# A minibinder against a sigma factor region 4 protein

The surface covered by the binder was a mostly helical patch of hydrophobic side chains bordered by charged ones. It belongs to an RNA polymerase sigma factor 70 region 4 type 2 domain-containing protein from Oscillospiraceae. All structures and binding outcomes here were computed, with no measured affinities behind them.

Target sequence: MKHTVCIEDTTEQGETPSPEQLLFEQYDQLDRERFVNLLLEGINTCLSEPQRRRLLKYYFEGQTQEEIAQSENVAHQNVAESLWRAKENLRKFFKKAML

Starting binder, 81 residues: SQAAFDKLSPAEKKAVVKARNEKLLRTVAKRLADLSKAYEAVMAEGAESPKNKKKLEEIERLLAFFSDIYPILAQAVKESQ

Co-folded model of the target and the binder:
Amino acid sequence: MKHTVCIEDTTEQGETPSPEQLLFEQYDQLDRERFVNLLLEGINTCLSEPQRRRLLKYYFEGQTQEEIAQSENVAHQNVAESLWRAKENLRKFFKKAML
Amino acid sequence: SQAAFDKLSPAEKKAVVKARNEKLLRTVAKRLADLSKAYEAVMAEGAESPKNKKKLEEIERLLAFFSDIYPILAQAVKESQ
Repeated sequence: MKHTVCIEDTTEQGETPSPEQLLFEQYDQLDRERFVNLLLEGINTCLSEPQRRRLLKYYFEGQTQEEIAQSENVAHQNVAESLWRAKENLRKFFKKAML
Repeated sequence: SQAAFDKLSPAEKKAVVKARNEKLLRTVAKRLADLSKAYEAVMAEGAESPKNKKKLEEIERLLAFFSDIYPILAQAVKESQ
């Protein structure tokens, strides 16, 4: 739902946010952009090409692990391991980024 | 900036990093909450239409992804402190 800015904003109505809420929304948007950029950096820099491909197929293209395995002519276990390794590599990447 | 960060005392650096990391966790939690609200809104419209079925599938994939990412990020934040 799109919010409209008005001369007088009130928090009780929920239709037009107060000046404080507008400022808070701007900071919240910046935090979202920072998170998205961090996540994309991790995906693009810390995963092998098969790990990245399978993660994208599974989470963003709606393929099951069995469908990925069949389409790539590998055992289901190889796909499961790739996804597990991809998440572990992202964890290590996040750990370094959080320091 | 990195230059400004480097001038901070060790205690100040730890506080800045902790605040930044807590913000990242809150951002992911908010995305999960927003996706859950979107899922419920589409369900309330009616899950039977082909358009809404596709929307639900999309939201489910994003929910699955961010639900897997949150504990990974949370563990990384815990280990950094």

Binder helix 2 ran past the target's Asp31, Arg32, Phe35 and Met98, while helix 3 lay against its Tyr59, Phe60 and the stretch from Lys87 to Met98. Each trial mutated the best binder so far, called the current lead, and was compared with it.

## Around the target's Met98

Trial 1, Leu73Gln/Ser80Val, came out level with the starting design in the prediction, so the lead was unchanged. On helix 3, Leu73 had packed against target Phe94 and Met98, and Ser80 against Met98. Neither replacement kept a steady contact, and the binder took a different pose. The contacts did not explain why this cost nothing.

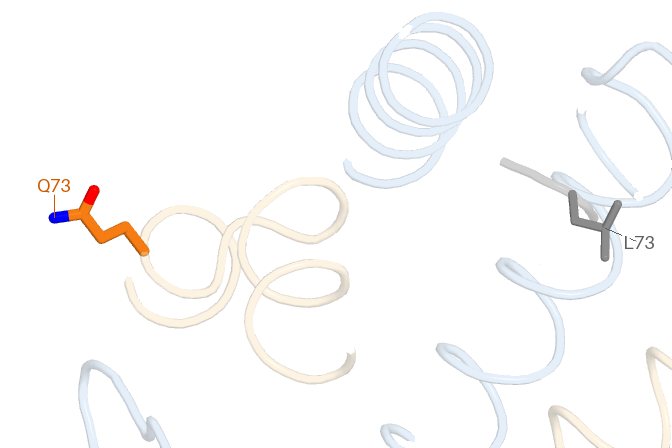
Leu73Gln, with the old binder laid onto the new pose and no target residue near enough to draw; close-ups show old side chains in gray, new ones in orange and target residues in blue. These views use one predicted model apiece and draw its polar contacts as dashes; the description keeps to bonds found in a majority of the models.

Trial 2, Val17Pro/Arg20Glu, came out behind in the prediction and had no reliable pose. On helix 2, Val17 had only grazed target Met98 and Leu99. Arg20 had hydrogen-bonded to the target's Ala97 backbone and lain against its Arg34, despite their like charges. Glutamate might have relieved that repulsion, but its side chain cannot donate a hydrogen bond, and proline may have disturbed the helix.

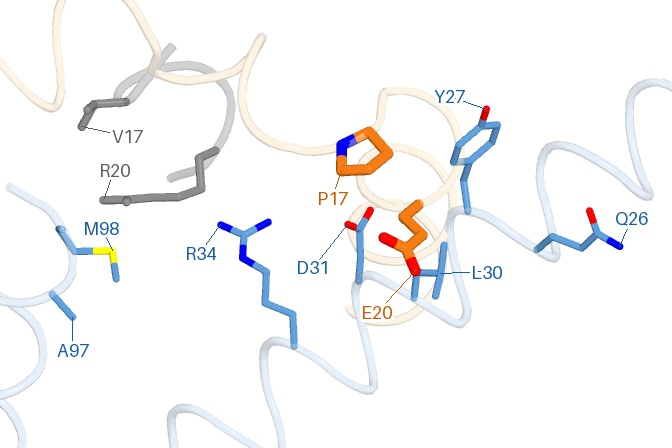
Val17Pro/Arg20Glu overlaid on the lead's pose, near target Asp31, Arg34, Ala97 and Met98.

With Ala76Ile/Val77Ile, trial 3 finished about even in the prediction and was not kept. Ile76 retained alanine's contacts with target Phe94 and Lys95 and added Met98, which Ile77 touched as valine had. Binder Arg61 gained target Glu61, but binder Ile72 and Ser80 lost packing, so the extra bulk apparently just redistributed contact.

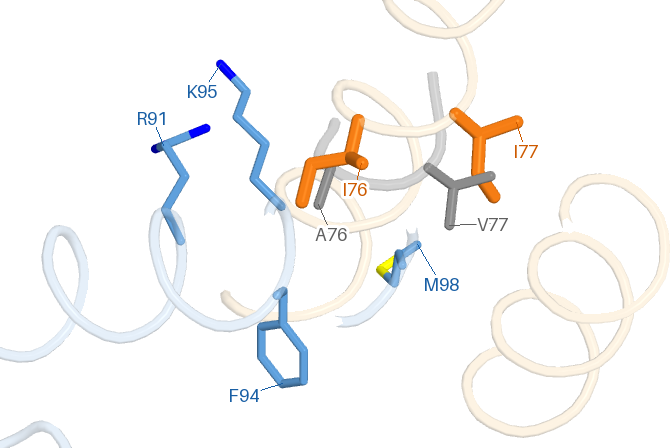
Ala76Ile/Val77Ile beside target Arg91, Phe94, Lys95 and Met98.

## Along the two contact helices

Trial 4, Arg20Glu/Arg61Gln, fell far behind in the prediction, with no dependable placement of the binder. Arg61, on helix 3, had packed against target Tyr59 and Gly62. Glutamine is shorter and uncharged, and losing an arginine from each helix may have loosened both.

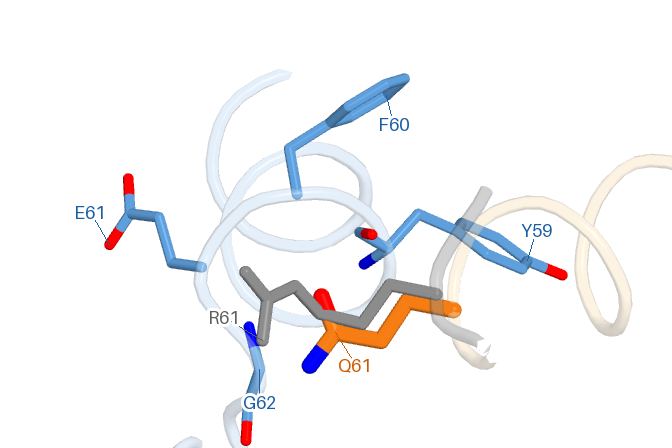
Arg61Gln overlaid on the lead's pose, near target Tyr59, Phe60, Glu61 and Gly62.

The prediction put trial 5, Thr27Ser/Leu73Ser, behind the current lead and left its pose uncertain. Thr27 had rested on target Arg32, and Leu73 on target Phe94 and Met98. Both serines offered less nonpolar surface. Since glutamine had been tolerated at position 73, however, losing leucine was not a sufficient explanation.

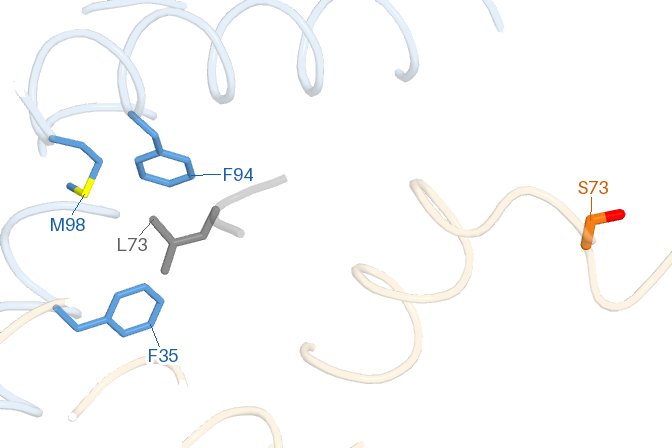
Leu73Ser overlaid on the lead's pose, near target Phe35, Phe94 and Met98.

Leu24Val/Ile69Tyr, in trial 6, came out well behind in the prediction. Leu24 had reached target Phe35 and Met98, and Ile69 had met target Phe94, but the variant found no convincing pose. Valine may have been too short, or tyrosine too bulky, for this hydrophobic center.

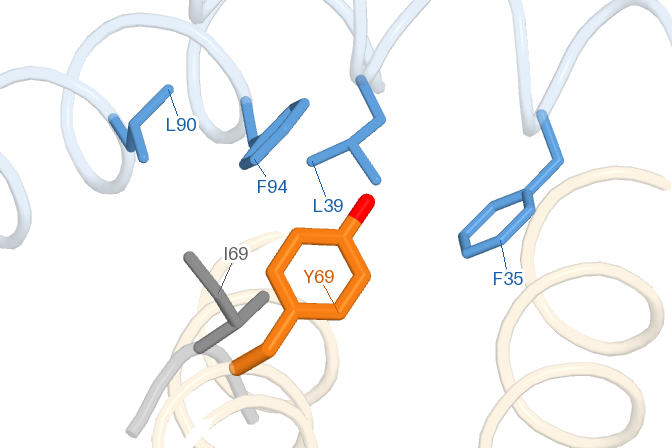
Ile69Tyr among target Phe35, Leu39, Leu90 and Phe94.

In trial 7, Asn21Gly/Glu79Ile trailed in the prediction, without a trustworthy pose. Asn21 had packed on target Met98 and hydrogen-bonded to its backbone, while Glu79 had formed salt bridges with target Arg91 and Lys95. Neither new residue could supply those side-chain bonds, and glycine also tends to destabilize helices. Either mutation could have been responsible.

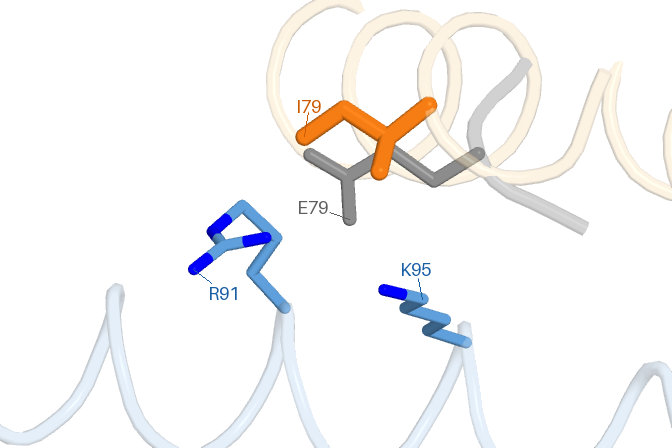
Glu79Ile beside target Arg91 and Lys95.

Trial 8 introduced Arg20Lys/Ile72Tyr and came out behind in the prediction, its placement unresolved. Lysine preserved the charge of Arg20 but not the guanidinium group, which may have suited the target's Ala97 backbone. Ile72 had fitted against target Lys87, Arg91 and Phe94, where an aromatic ring was possibly too large.

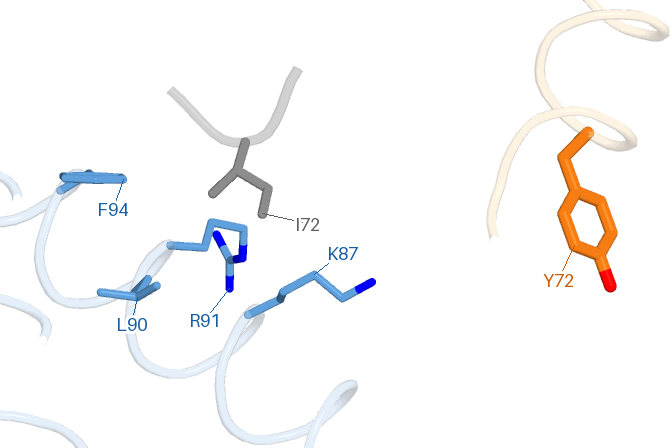
Ile72Tyr overlaid on the lead's pose, near target Lys87, Leu90, Arg91 and Phe94.

For trial 9, Leu24Glu/Thr27Arg, the prediction placed the variant behind the lead and settled on no pose. A carboxylate replaced the leucine that had covered target Phe35 and Met98, and a positive charge replaced the threonine beside target Arg32. Both looked chemically mismatched. The starting design remained the lead.

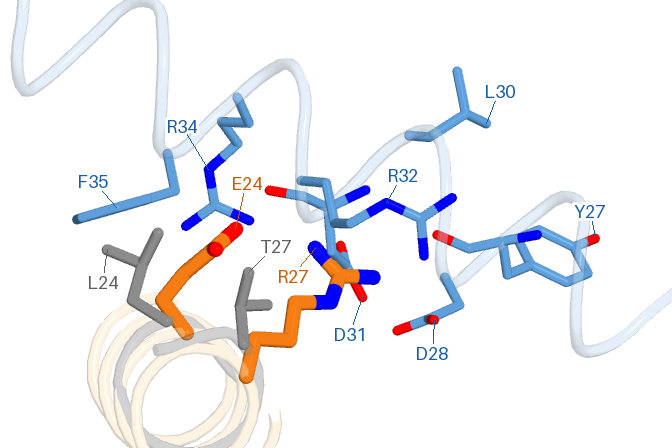
Leu24Glu/Thr27Arg overlaid on the lead's pose, near target Asp31, Arg32, Arg34 and Phe35.

## Facing the target's Arg32 and Phe35

Trial 10, Arg31Ile/Asp34Ser, came out far ahead in the prediction and became the current lead. On helix 2, Arg31 had pressed against the like-charged target Arg32, whereas Ile31 packed on target Phe35. Binder position 34 made no steady contact before or after. Trading repulsion for hydrophobic packing was a plausible cause, though the mutations were not tested separately.

The pose also shifted. Binder Lys30 gained a salt bridge with target Asp28, and binder Arg61 reached target Tyr58 and hydrogen-bonded to the Gly62 backbone. Binder Asp68 lost its hold on target Tyr59, as did binder Ile72 on target Lys87.

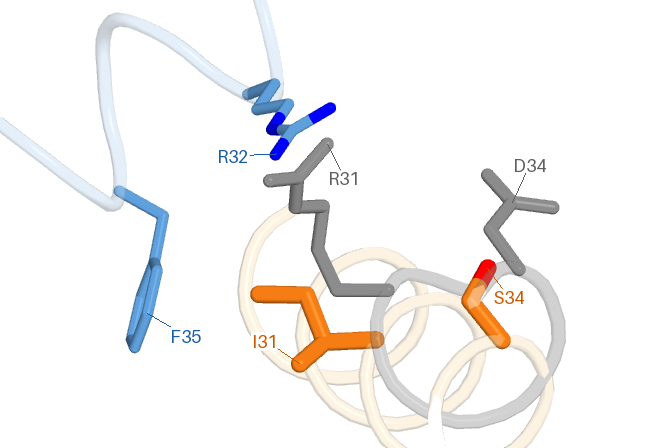
Arg31Ile/Asp34Ser with target Arg32 and Phe35.

Trial 11 added Leu24Met/Phe66Tyr, which moved ahead in the prediction and was carried forward. Leu24 had by then been touching target Phe35, Leu38 and Met98, and Met24 kept only Leu38. On helix 3, the ring at position 66 moved from target Phe35 to Leu39. As the pose shifted again, binder Lys23 formed a salt bridge with target Asp31, and Ile31 left target Phe35 for Arg32.

Unlike valine or glutamate, methionine kept position 24 both long and nonpolar, which perhaps allowed this reseating. Packing of Ile31 on target Phe35 was evidently dispensable.

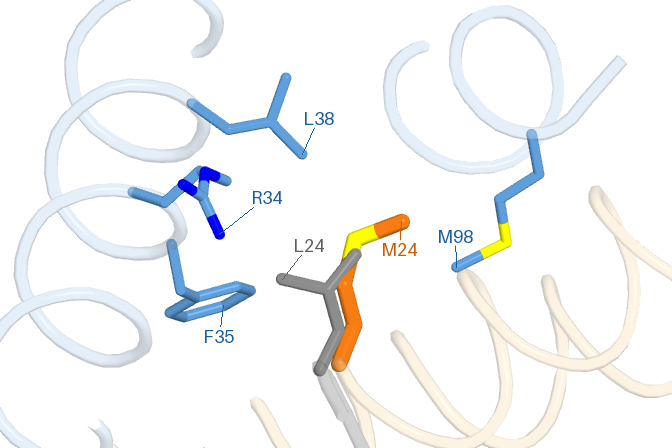
Leu24Met near target Arg34, Phe35, Leu38 and Met98.

## The face of helix 3

Trial 12, Ala64Met/Ala76Trp, dropped far behind in the prediction and yielded no reliable pose. Ala64 had only brushed target Tyr59, while Ala76 sat against target Phe94 and Lys95. Isoleucine had fitted at position 76 earlier, but tryptophan may have exceeded the space available. The methionine could also have contributed.

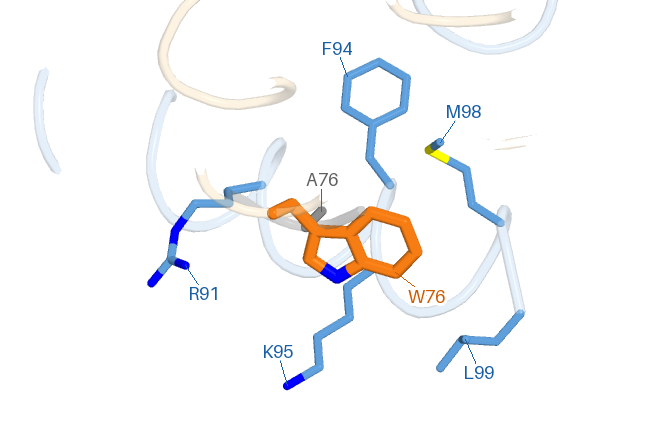
Ala76Trp among target Arg91, Phe94, Lys95, Met98 and Leu99.

Asn21Val/Phe65Ala left trial 13 a long way behind in the prediction, with the binder's position in doubt. Valine could not reproduce the Asn21 side-chain bond to the target's Met98 backbone. Alanine removed the ring that had spanned target Leu39, Tyr59 and Phe60, probably leaving a gap.

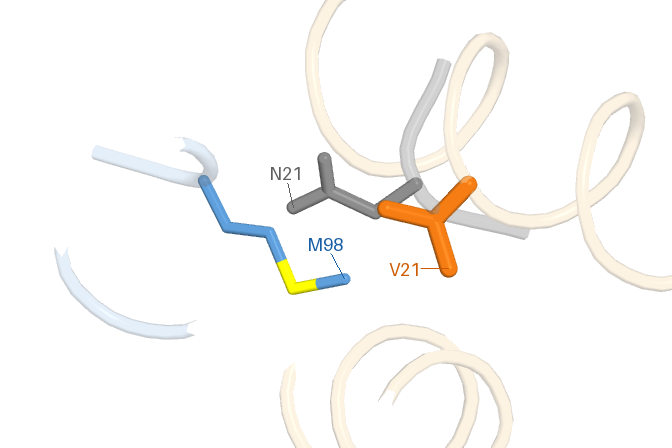
Asn21Val overlaid on the lead's pose, beside target Met98.

In trial 14, Pro71Lys/Val77Tyr came out ahead in the prediction and took over as the current lead. Neither residue at position 71 steadily touched the target, and Tyr77 packed on target Met98 as valine had. Binder Ile69 gained target Leu39, while Glu79 lost its salt bridge to target Lys95. These contacts explained little. Removing proline may have steadied helix 3, or the ring may have covered the methionine better.

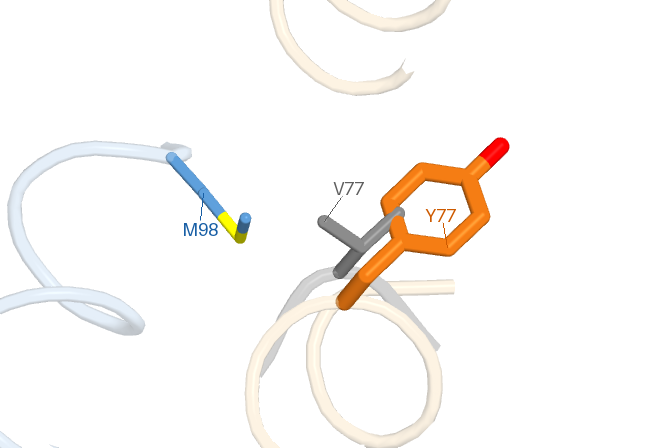
Val77Tyr beside target Met98.

The prediction for trial 15, Val28Ile/Phe65His, put it far behind, with no credible pose. Val28, on helix 2, had packed on target Phe35, where isoleucine's extra carbon might have caused crowding. Histidine kept a ring at position 65, but a smaller, more polar one. Together with trial 13, this suggested that target Leu39, Tyr59 and Phe60 favored a large hydrophobic partner.

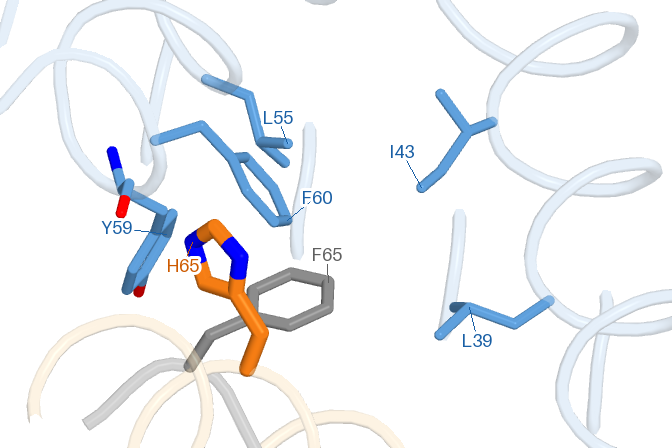
Phe65His overlaid on the lead's pose, among target Leu39, Ile43, Leu55, Tyr59 and Phe60.

Trial 16, Leu62Tyr/Ile72Thr, came out roughly level in the prediction and was not adopted. Tyr62 kept leucine's contact with target Phe60, added packing on target Thr4, Val5 and Ile7, and hydrogen-bonded to the target backbone at His3 and Thr4. Thr72 retained target Leu90, Arg91 and Phe94 but lost Lys87, and binder Ile69 gained target Phe94. The mutations may have offset each other, or contacts with the target's N-terminal segment may have been worth little.

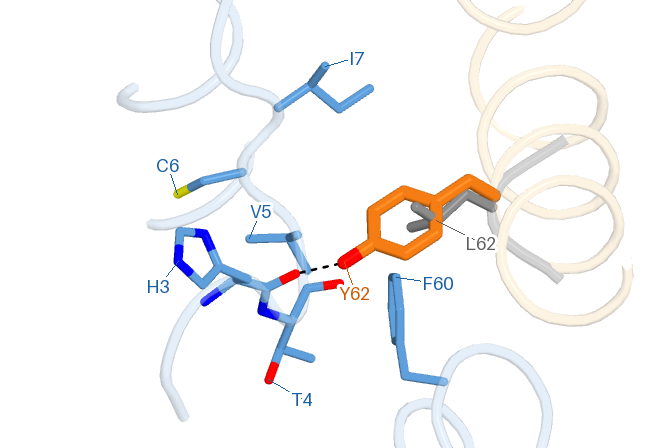
Leu62Tyr with target Phe60 and the segment from His3 to Ile7.

## The interface as a whole

The best design came from trial 14 and carried Leu24Met/Arg31Ile/Asp34Ser/Phe66Tyr/Pro71Lys/Val77Tyr. It finished far ahead of the start in the prediction, with a confidently modelled interface.

Final binder: SQAAFDKLSPAEKKAVVKARNEKMLRTVAKILASLSKAYEAVMAEGAESPKNKKKLEEIERLLAFYSDIYKILAQAYKESQ

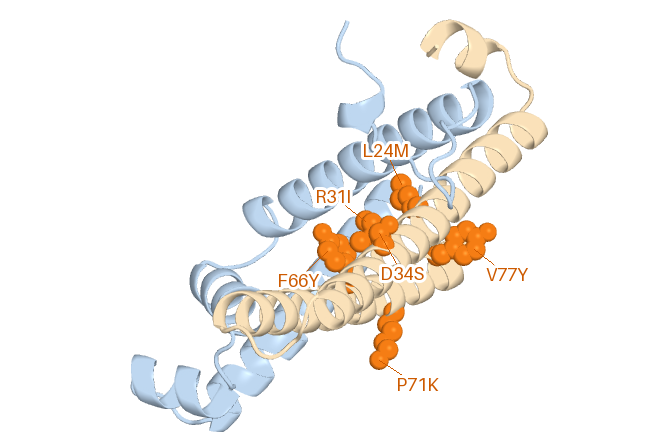
The final complex, with the target pale blue, the binder pale orange and side chains that differ from the start as orange spheres.

The predictions favored a hydrophobic center, although paired mutations left each position's share uncertain. Binder Phe65 covered target Leu39, Tyr59 and Phe60, while Val28, Tyr66, Ile69 and Leu73 covered the target's Phe35, Leu39 and Phe94. Binder position 24 suited a long nonpolar chain, positions 72 and 76 small or medium side chains, and position 77 accepted an aromatic ring against target Met98.

Around that center, the favored design had binder Arg20 and Asn21 hydrogen-bonding to the target backbone at Ala97 and Met98. Binder Lys23, Lys30, Asp68 and Glu79 paired with target Asp31, Asp28, Lys87 and Arg91, respectively, and neutral Thr27 and Ile31 faced target Arg32.

The predictions argued against positive charge opposite target Arg32. On the binder, they also disfavored replacing Arg20 or Asn21, a short or acidic residue at 24, a small or polar one at 65, and large rings at 69, 72 or 76.